# Designing a minibinder against a DUF2203 protein

The site on this DUF2203 domain-containing protein from Planctomycetota poses a problem of mixed chemistry. Its helices present leucine, isoleucine, proline and phenylalanine among acidic and basic side chains. A binder has to cover the greasy parts without stranding the charges away from water or a partner.

Target sequence: MGSEKDASDSQSAEKQFTVDSANKTLPLVRAIVRDIVELYRDVSERKSRLEGLRKRRGKSSQSQDDPYREEVEQIQQDLDKDVAKLQGFVDELNDIGIELKDPAVGLVDFPTQMDGKTAFLCWQLGETEVQFWHTVEAGYANKEPLTTRPTDHAV

Starting sequence of the 73-residue minibinder: MKSSAEDFFRKALKNAPPDEAPEFEQFFGFLKEAKANGASKEKLEKQVDRFLKYLESERLKEEFREFLRRLYQ

A model of the two together, with the target as the first chain:
Amino acid sequence: MGSEKDASDSQSAEKQFTVDSANKTLPLVRAIVRDIVELYRDVSERKSRLEGLRKRRGKSSQSQDDPYREEVEQIQQDLDKDVAKLQGFVDELNDIGIELKDPAVGLVDFPTQMDGKTAFLCWQLGETEVQFWHTVEAGYANKEPLTTRPTDHAV
Amino acid sequence: MKSSAEDFFRKALKNAPPDEAPEFEQFFGFLKEAKANGASKEKLEKQVDRFLKYLESERLKEEFREFLRRLYQ
């Protein structure tokens, strides 16, 4: 087999983003994250329905004579397939060095350095460009606006 | 190399809708950078299909795939 180095290293391992390089990914990232948000919503709704079915059936989910057993099994199989599909979308982000932080709203982090320390640029579905960052410790809730963007210095 | 893929990109960008051209230029830049960093053609083809999913144009898909072919020549 080929070296693990070759398999893992093309676009993403230990990637450090600038504002410019993060913004260059957004055409792709927007498409992936839109699929994530849509599938996550759908999976969440079907999980809630399945939980409701199991509560209404109580002990009957354990019976071979349960008339709803095949429906529950089919719903579970379809959910498992779509959870795997959702993980595949997350893997696409990870392949380009980007971390999914919240699938419900489509929040992602781009690893970066601020003053030589690890930090994250953050972007959420619906934003036109990367405009915020946060430290590891502060997290997204305490994000700060960018004061200067690298592309603004190209003049 | 340079001129065949770049020439094709410039023609494709000239024909792009004006309100989409900046996003196309960003994505072409992403693909060039990814190739320079060692991404395989197959990986980038998948990413092109991702990008174009929400832009229903089969013509644009063919243009981005032709760009990749020239980039990897």

All structures and outcomes here came from computational prediction, and none was confirmed by experiment. Each mutant was built on the incumbent, the best design up to that point, and compared with it. Every substitution was in the binder, which met the target through its second and third helices.

## Binder helix 3 and the target's acidic side chains

For this binder, Lys43Asn was predicted to hinder binding. Lys43 had only grazed the target's Asp95, and the shorter, neutral asparagine found no lasting partner. Binder Arg50 picked up target Ala31, but losing a positive charge near an acid may have mattered more.

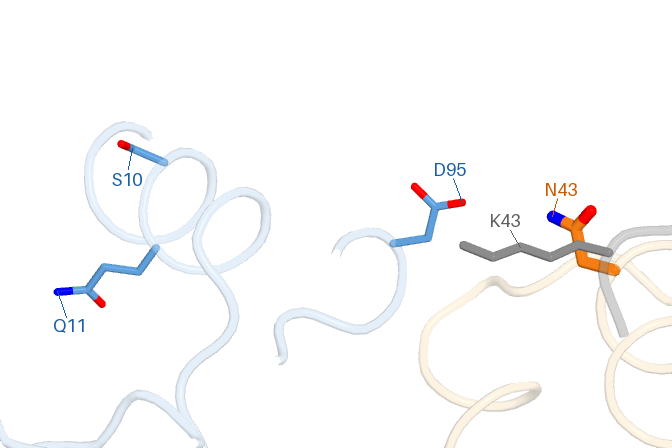
Lys43Asn near target Ser10, Gln11 and Asp95, with the old side chain gray, the new one orange and target residues blue. In every panel, a dashed line is a polar contact in that particular model; the text goes by what most predictions agree on, which may be fewer bonds.

Predicted affinity for Glu23Asp with Tyr54Val was essentially unaltered. Asp23 kept the glutamate's contact with target Pro27 and its salt bridge to Arg30. Tyr54 had lain against target Ala31, Arg34 and Asp35, hydrogen-bonding to the last, whereas valine merely brushed Arg34. The contacts did not explain why so much could go at no net cost. The incumbent stayed.

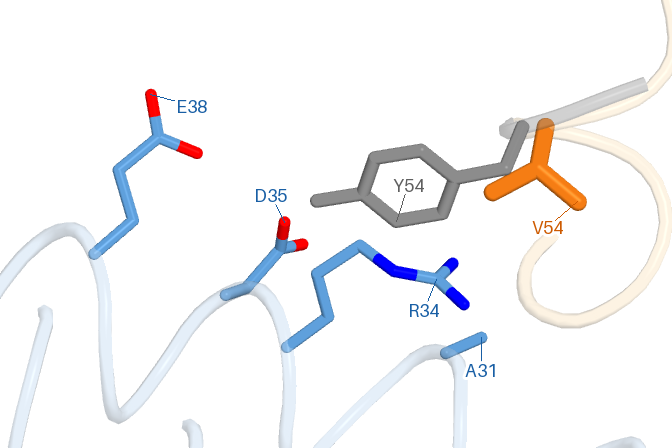
Tyr54Val beside target Ala31, Arg34, Asp35 and Glu38.

With Gln47Val and Arg50Phe, the interface was predicted to bind far worse, and the binder could not be placed reliably. Gln47 had rested on target Leu28. Arg50 had lain against the target's Leu28, Ile32 and Phe89 while forming salt bridges to Asp35 and Glu92. Phenylalanine cannot pair with those acids, though either substitution could have caused the damage.

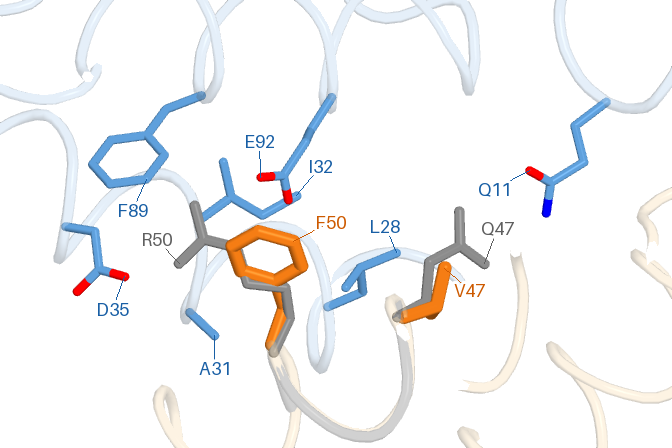
Arg50Phe and Gln47Val laid onto the earlier pose, near target Leu28, Ile32, Asp35, Phe89 and Glu92.

## The surface around target Leu28

After Gln47Leu, the binder showed a large predicted loss in affinity relative to the incumbent. Leucine touched target Leu28 just as glutamine had, so the contacts offered no explanation. A greasy neighbor was evidently not enough to make an aliphatic side chain suitable.

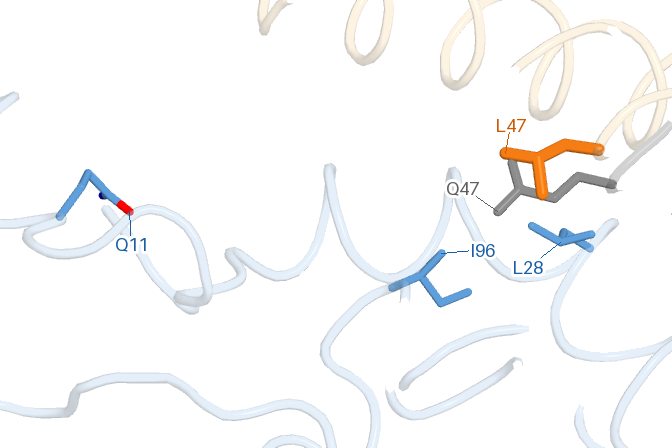
Gln47Leu with target Gln11, Leu28 and Ile96.

Gln47Glu was predicted to hinder binding severely. Glutamate, nearly the same shape as glutamine, also kept the contact with target Leu28. Its negative charge may have been costly beside a hydrophobic patch bordered by acids.

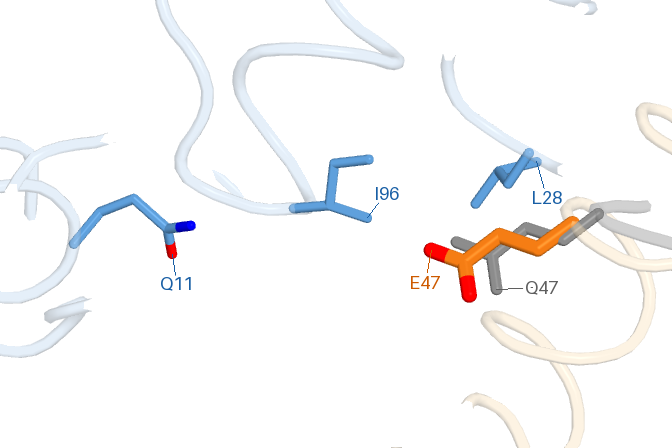
Gln47Glu with target Gln11, Leu28 and Ile96.

For Glu23Asp with Gln47Phe, computed affinity was about level with the incumbent, which was retained. Asp23 again held target Pro27 and Arg30, while Phe47 reached past Leu28 to Ile96. Binder Arg50 traded some contact with target Asp35 for Ala31. The ring's extra reach may have made up for the missing amide.

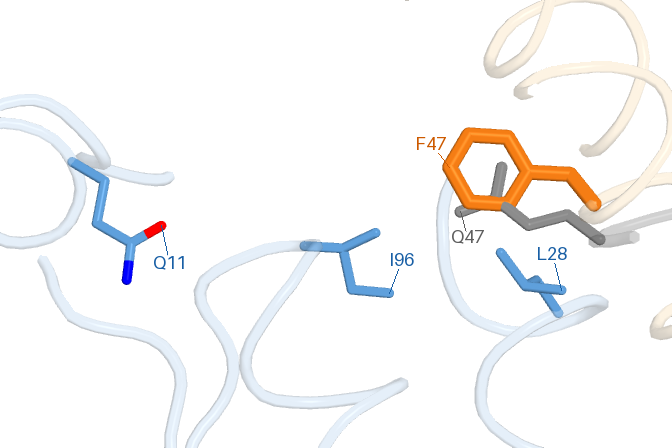
Gln47Phe with target Gln11, Leu28 and Ile96.

## Across the binder's two contact helices

The Pro22Lys mutant was predicted to bind better, and it became the incumbent. Neither residue made a persistent contact with the target, but binder Phe27, already against target Pro27, now also met Leu28. The effect may have been indirect: replacing proline frees the backbone and could have let helix 2 settle differently.

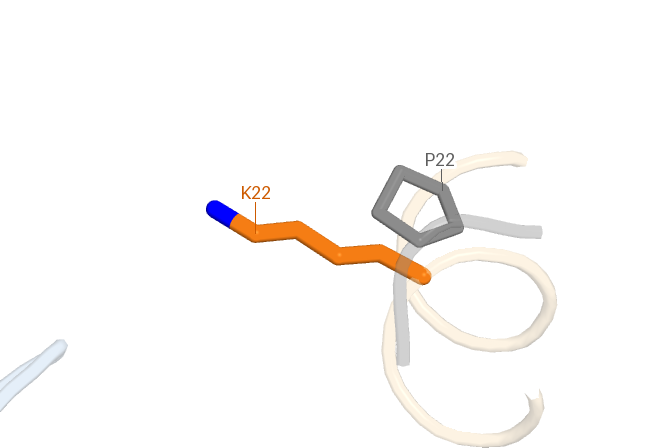
Pro22Lys, with no target residue close enough to be drawn.

After Gly29Asn and Lys43His, the binder lost predicted affinity. In the new incumbent, Lys43 lay against target Asp95 and hydrogen-bonded to its backbone, while Gly29 skimmed target Lys24. Neither replacement engaged the target consistently, and binder Phe27 lost Leu28. Histidine is shorter than lysine and mostly neutral, but its share of the loss could not be separated.

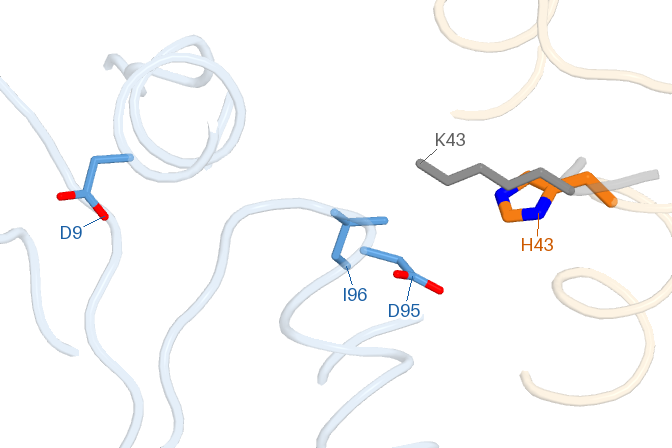
Lys43His near target Asp9, Asp95 and Ile96.

Together, Glu23Tyr and Gln47Ile were predicted to hinder binding badly, leaving no trustworthy model of the complex. Tyrosine removed the charge that had paired with target Arg30. Isoleucine put an aliphatic group where glutamine had met target Leu28, echoing Gln47Leu. Either or both could have been responsible.

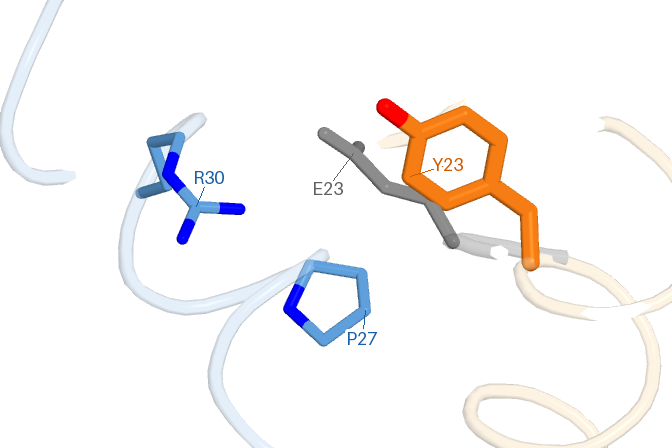
Glu23Tyr beside target Pro27 and Arg30.

Predicted affinity for Gln47Tyr was unchanged, and the substitution was not kept. Like phenylalanine, tyrosine spanned target Leu28 and Ile96, but binder Lys43 lost its hold on target Asp95. The gain and the loss may have cancelled.

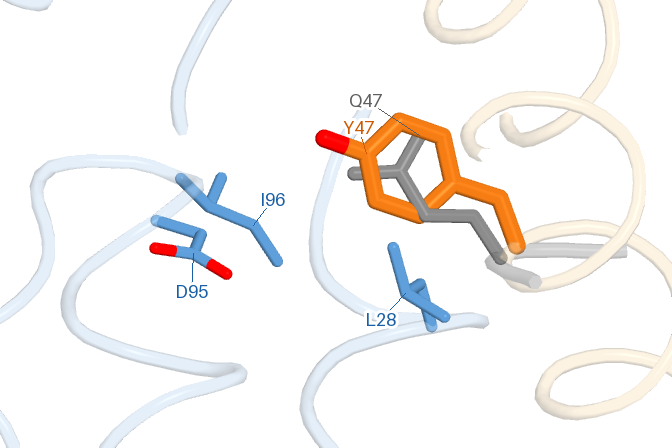
Gln47Tyr with target Leu28, Asp95 and Ile96.

With Gly29Leu and Phe51Pro, the modelled interface bound much worse. Leu29 lost glycine's slight contact with target Lys24, and Pro51 touched target Ala31 where the phenylalanine had met Pro27. Binder Phe27 and Phe30 lost target Leu28 and Lys24, respectively, and binder Lys43 lost its hydrogen bond. A proline within helix 3 could plausibly have distorted the binding face, though it was not tested alone.

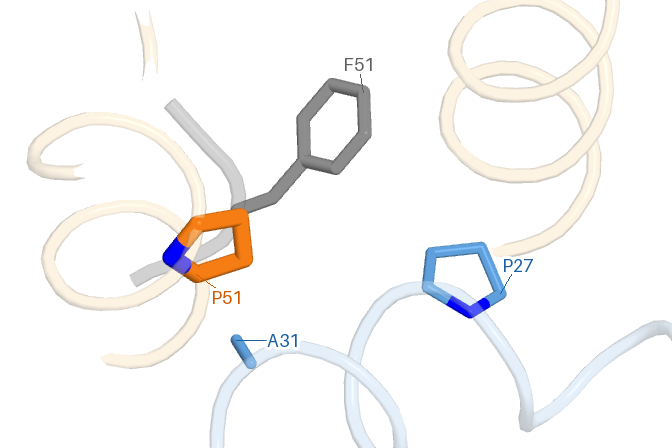
Phe51Pro near target Pro27 and Ala31, with the old binder laid onto the new pose.

After Lys43Tyr, the binder showed a drop in expected affinity. Tyrosine gave up lysine's contacts with target Asp95 for a glancing touch on Ile96, and binder Arg50 lost some contact with target Glu92. Together with the asparagine and histidine mutants, this suggested that the position favored a long, positive side chain.

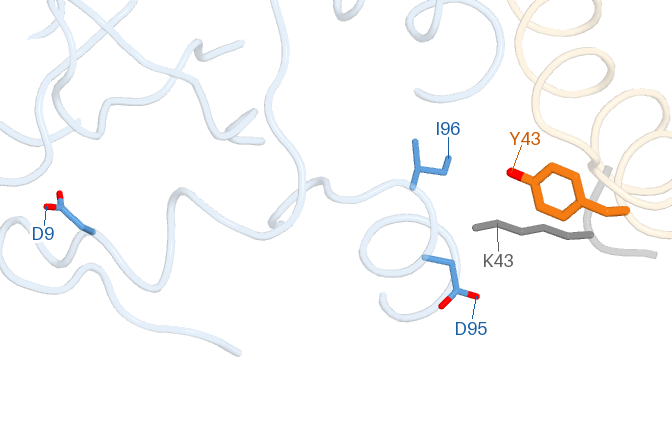
Lys43Tyr near target Asp9, Asp95 and Ile96.

Arg50Phe with Lys53Tyr was predicted to hinder binding greatly, and no dependable placement emerged. Both original residues had formed salt bridges to target Asp35, and Arg50 had also paired with Glu92. The aromatic replacements probably left those acids without partners, although neither substitution was isolated.

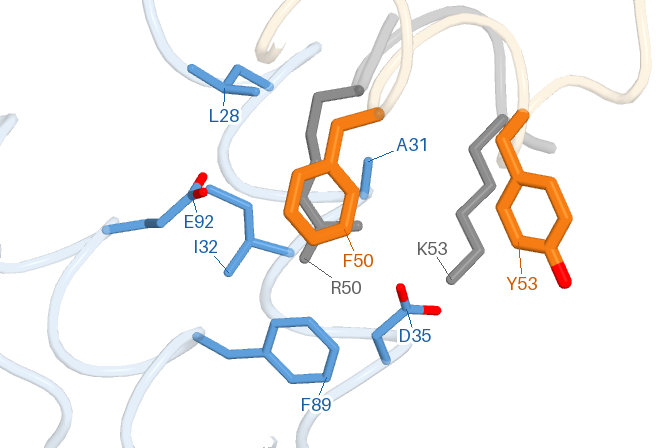
Arg50Phe and Lys53Tyr near target Leu28, Ile32, Asp35, Phe89 and Glu92.

## The edges of the interface

Computed affinity for Glu33Met was about the same, so the incumbent stood. Glu33 had formed a salt bridge to target Lys24 but also sat near the like charge of Asp20. Methionine lay against target Ser21 and Lys24 instead, while binder Arg50 loosened against target Glu92. Removing an attraction and a repulsion together may have been an even trade.

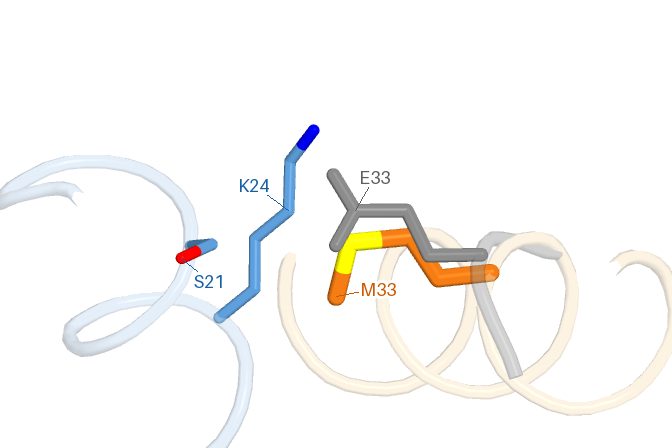
Glu33Met beside target Ser21 and Lys24.

For Glu23Asp with Phe51Tyr, the interface was predicted to bind better, making this mutant the incumbent. Both positions kept their contact with target Pro27, and Asp23 retained the salt bridge to Arg30. The differences lay elsewhere: binder Lys22 paired with target Glu129, binder Gln26 met target Lys24, and binder Lys43 exchanged its earlier contacts with target Asp95 for a salt bridge. A small shift in seating may have improved charge pairing. Glu23Asp had appeared in neutral mutants before, but neither substitution was tried alone, so the credit belonged to the pair.

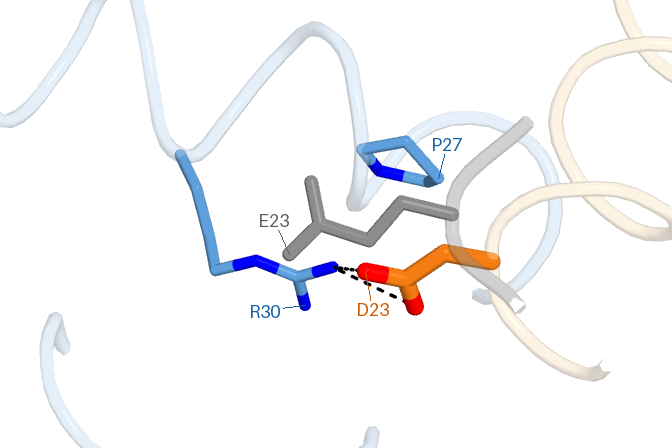
Glu23Asp beside target Pro27 and Arg30.

After Glu56Gly, the binder showed predicted parity with the incumbent, and the substitution was dropped. Neither residue at this loop position held on to the target. Binder Lys43 gained contact with target Asp9 and Gln11, including a hydrogen bond to the latter, without apparent benefit.

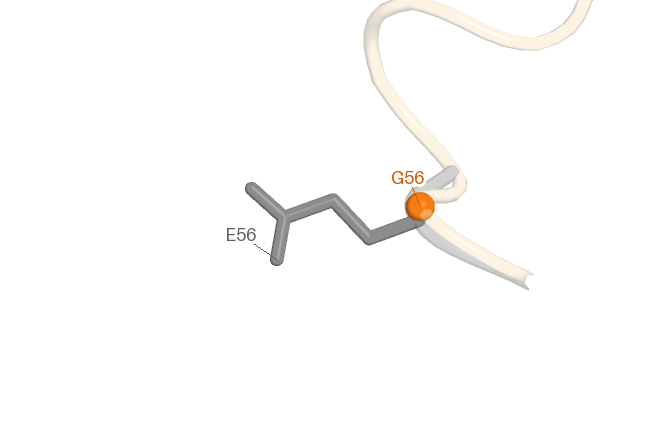
Glu56Gly with the old binder laid onto the new pose and no target residue close enough to be drawn.

## What this target wants

The best design carried Pro22Lys, Glu23Asp and Phe51Tyr. It was predicted to bind better than the starting design, with a confidently modelled interface.

Final sequence: MKSSAEDFFRKALKNAPPDEAKDFEQFFGFLKEAKANGASKEKLEKQVDRYLKYLESERLKEEFREFLRRLYQ

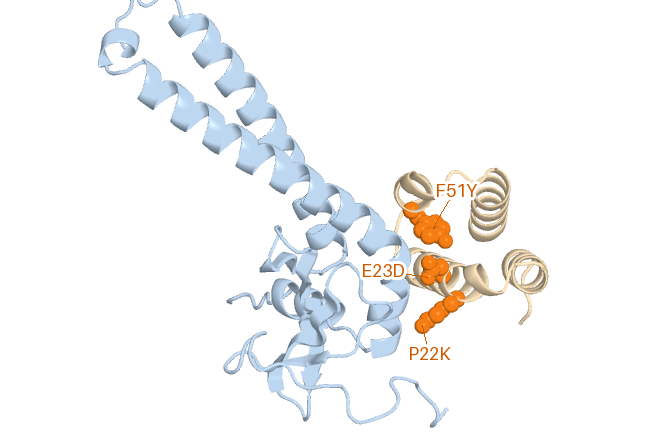
The final complex, with the target pale blue, the binder pale orange and side chains that differ from the start as orange spheres.

The predictions favored a hydrophobic center ringed by matched charges. Binder Phe27 and Tyr51 covered target Pro27, and binder Phe30 covered Leu28 and Ile96, though neither phenylalanine was varied. Long, positive side chains suited the target's acids: Arg50 for Asp35 and Glu92, Lys53 for Asp35, Lys43 for Asp95 and Lys22 for Glu129. An acid at binder position 23 complemented target Arg30.

At binder position 47, the predictions favored glutamine or an aromatic ring able to reach target Ile96, and strongly disfavored leucine and glutamate. They also argued against replacing Lys43 and, on the evidence of paired substitutions only, against phenylalanine at 50, tyrosine at 23 or 53, proline at 51 and larger residues at 29. Binder positions 33, 54 and 56 appeared more forgiving.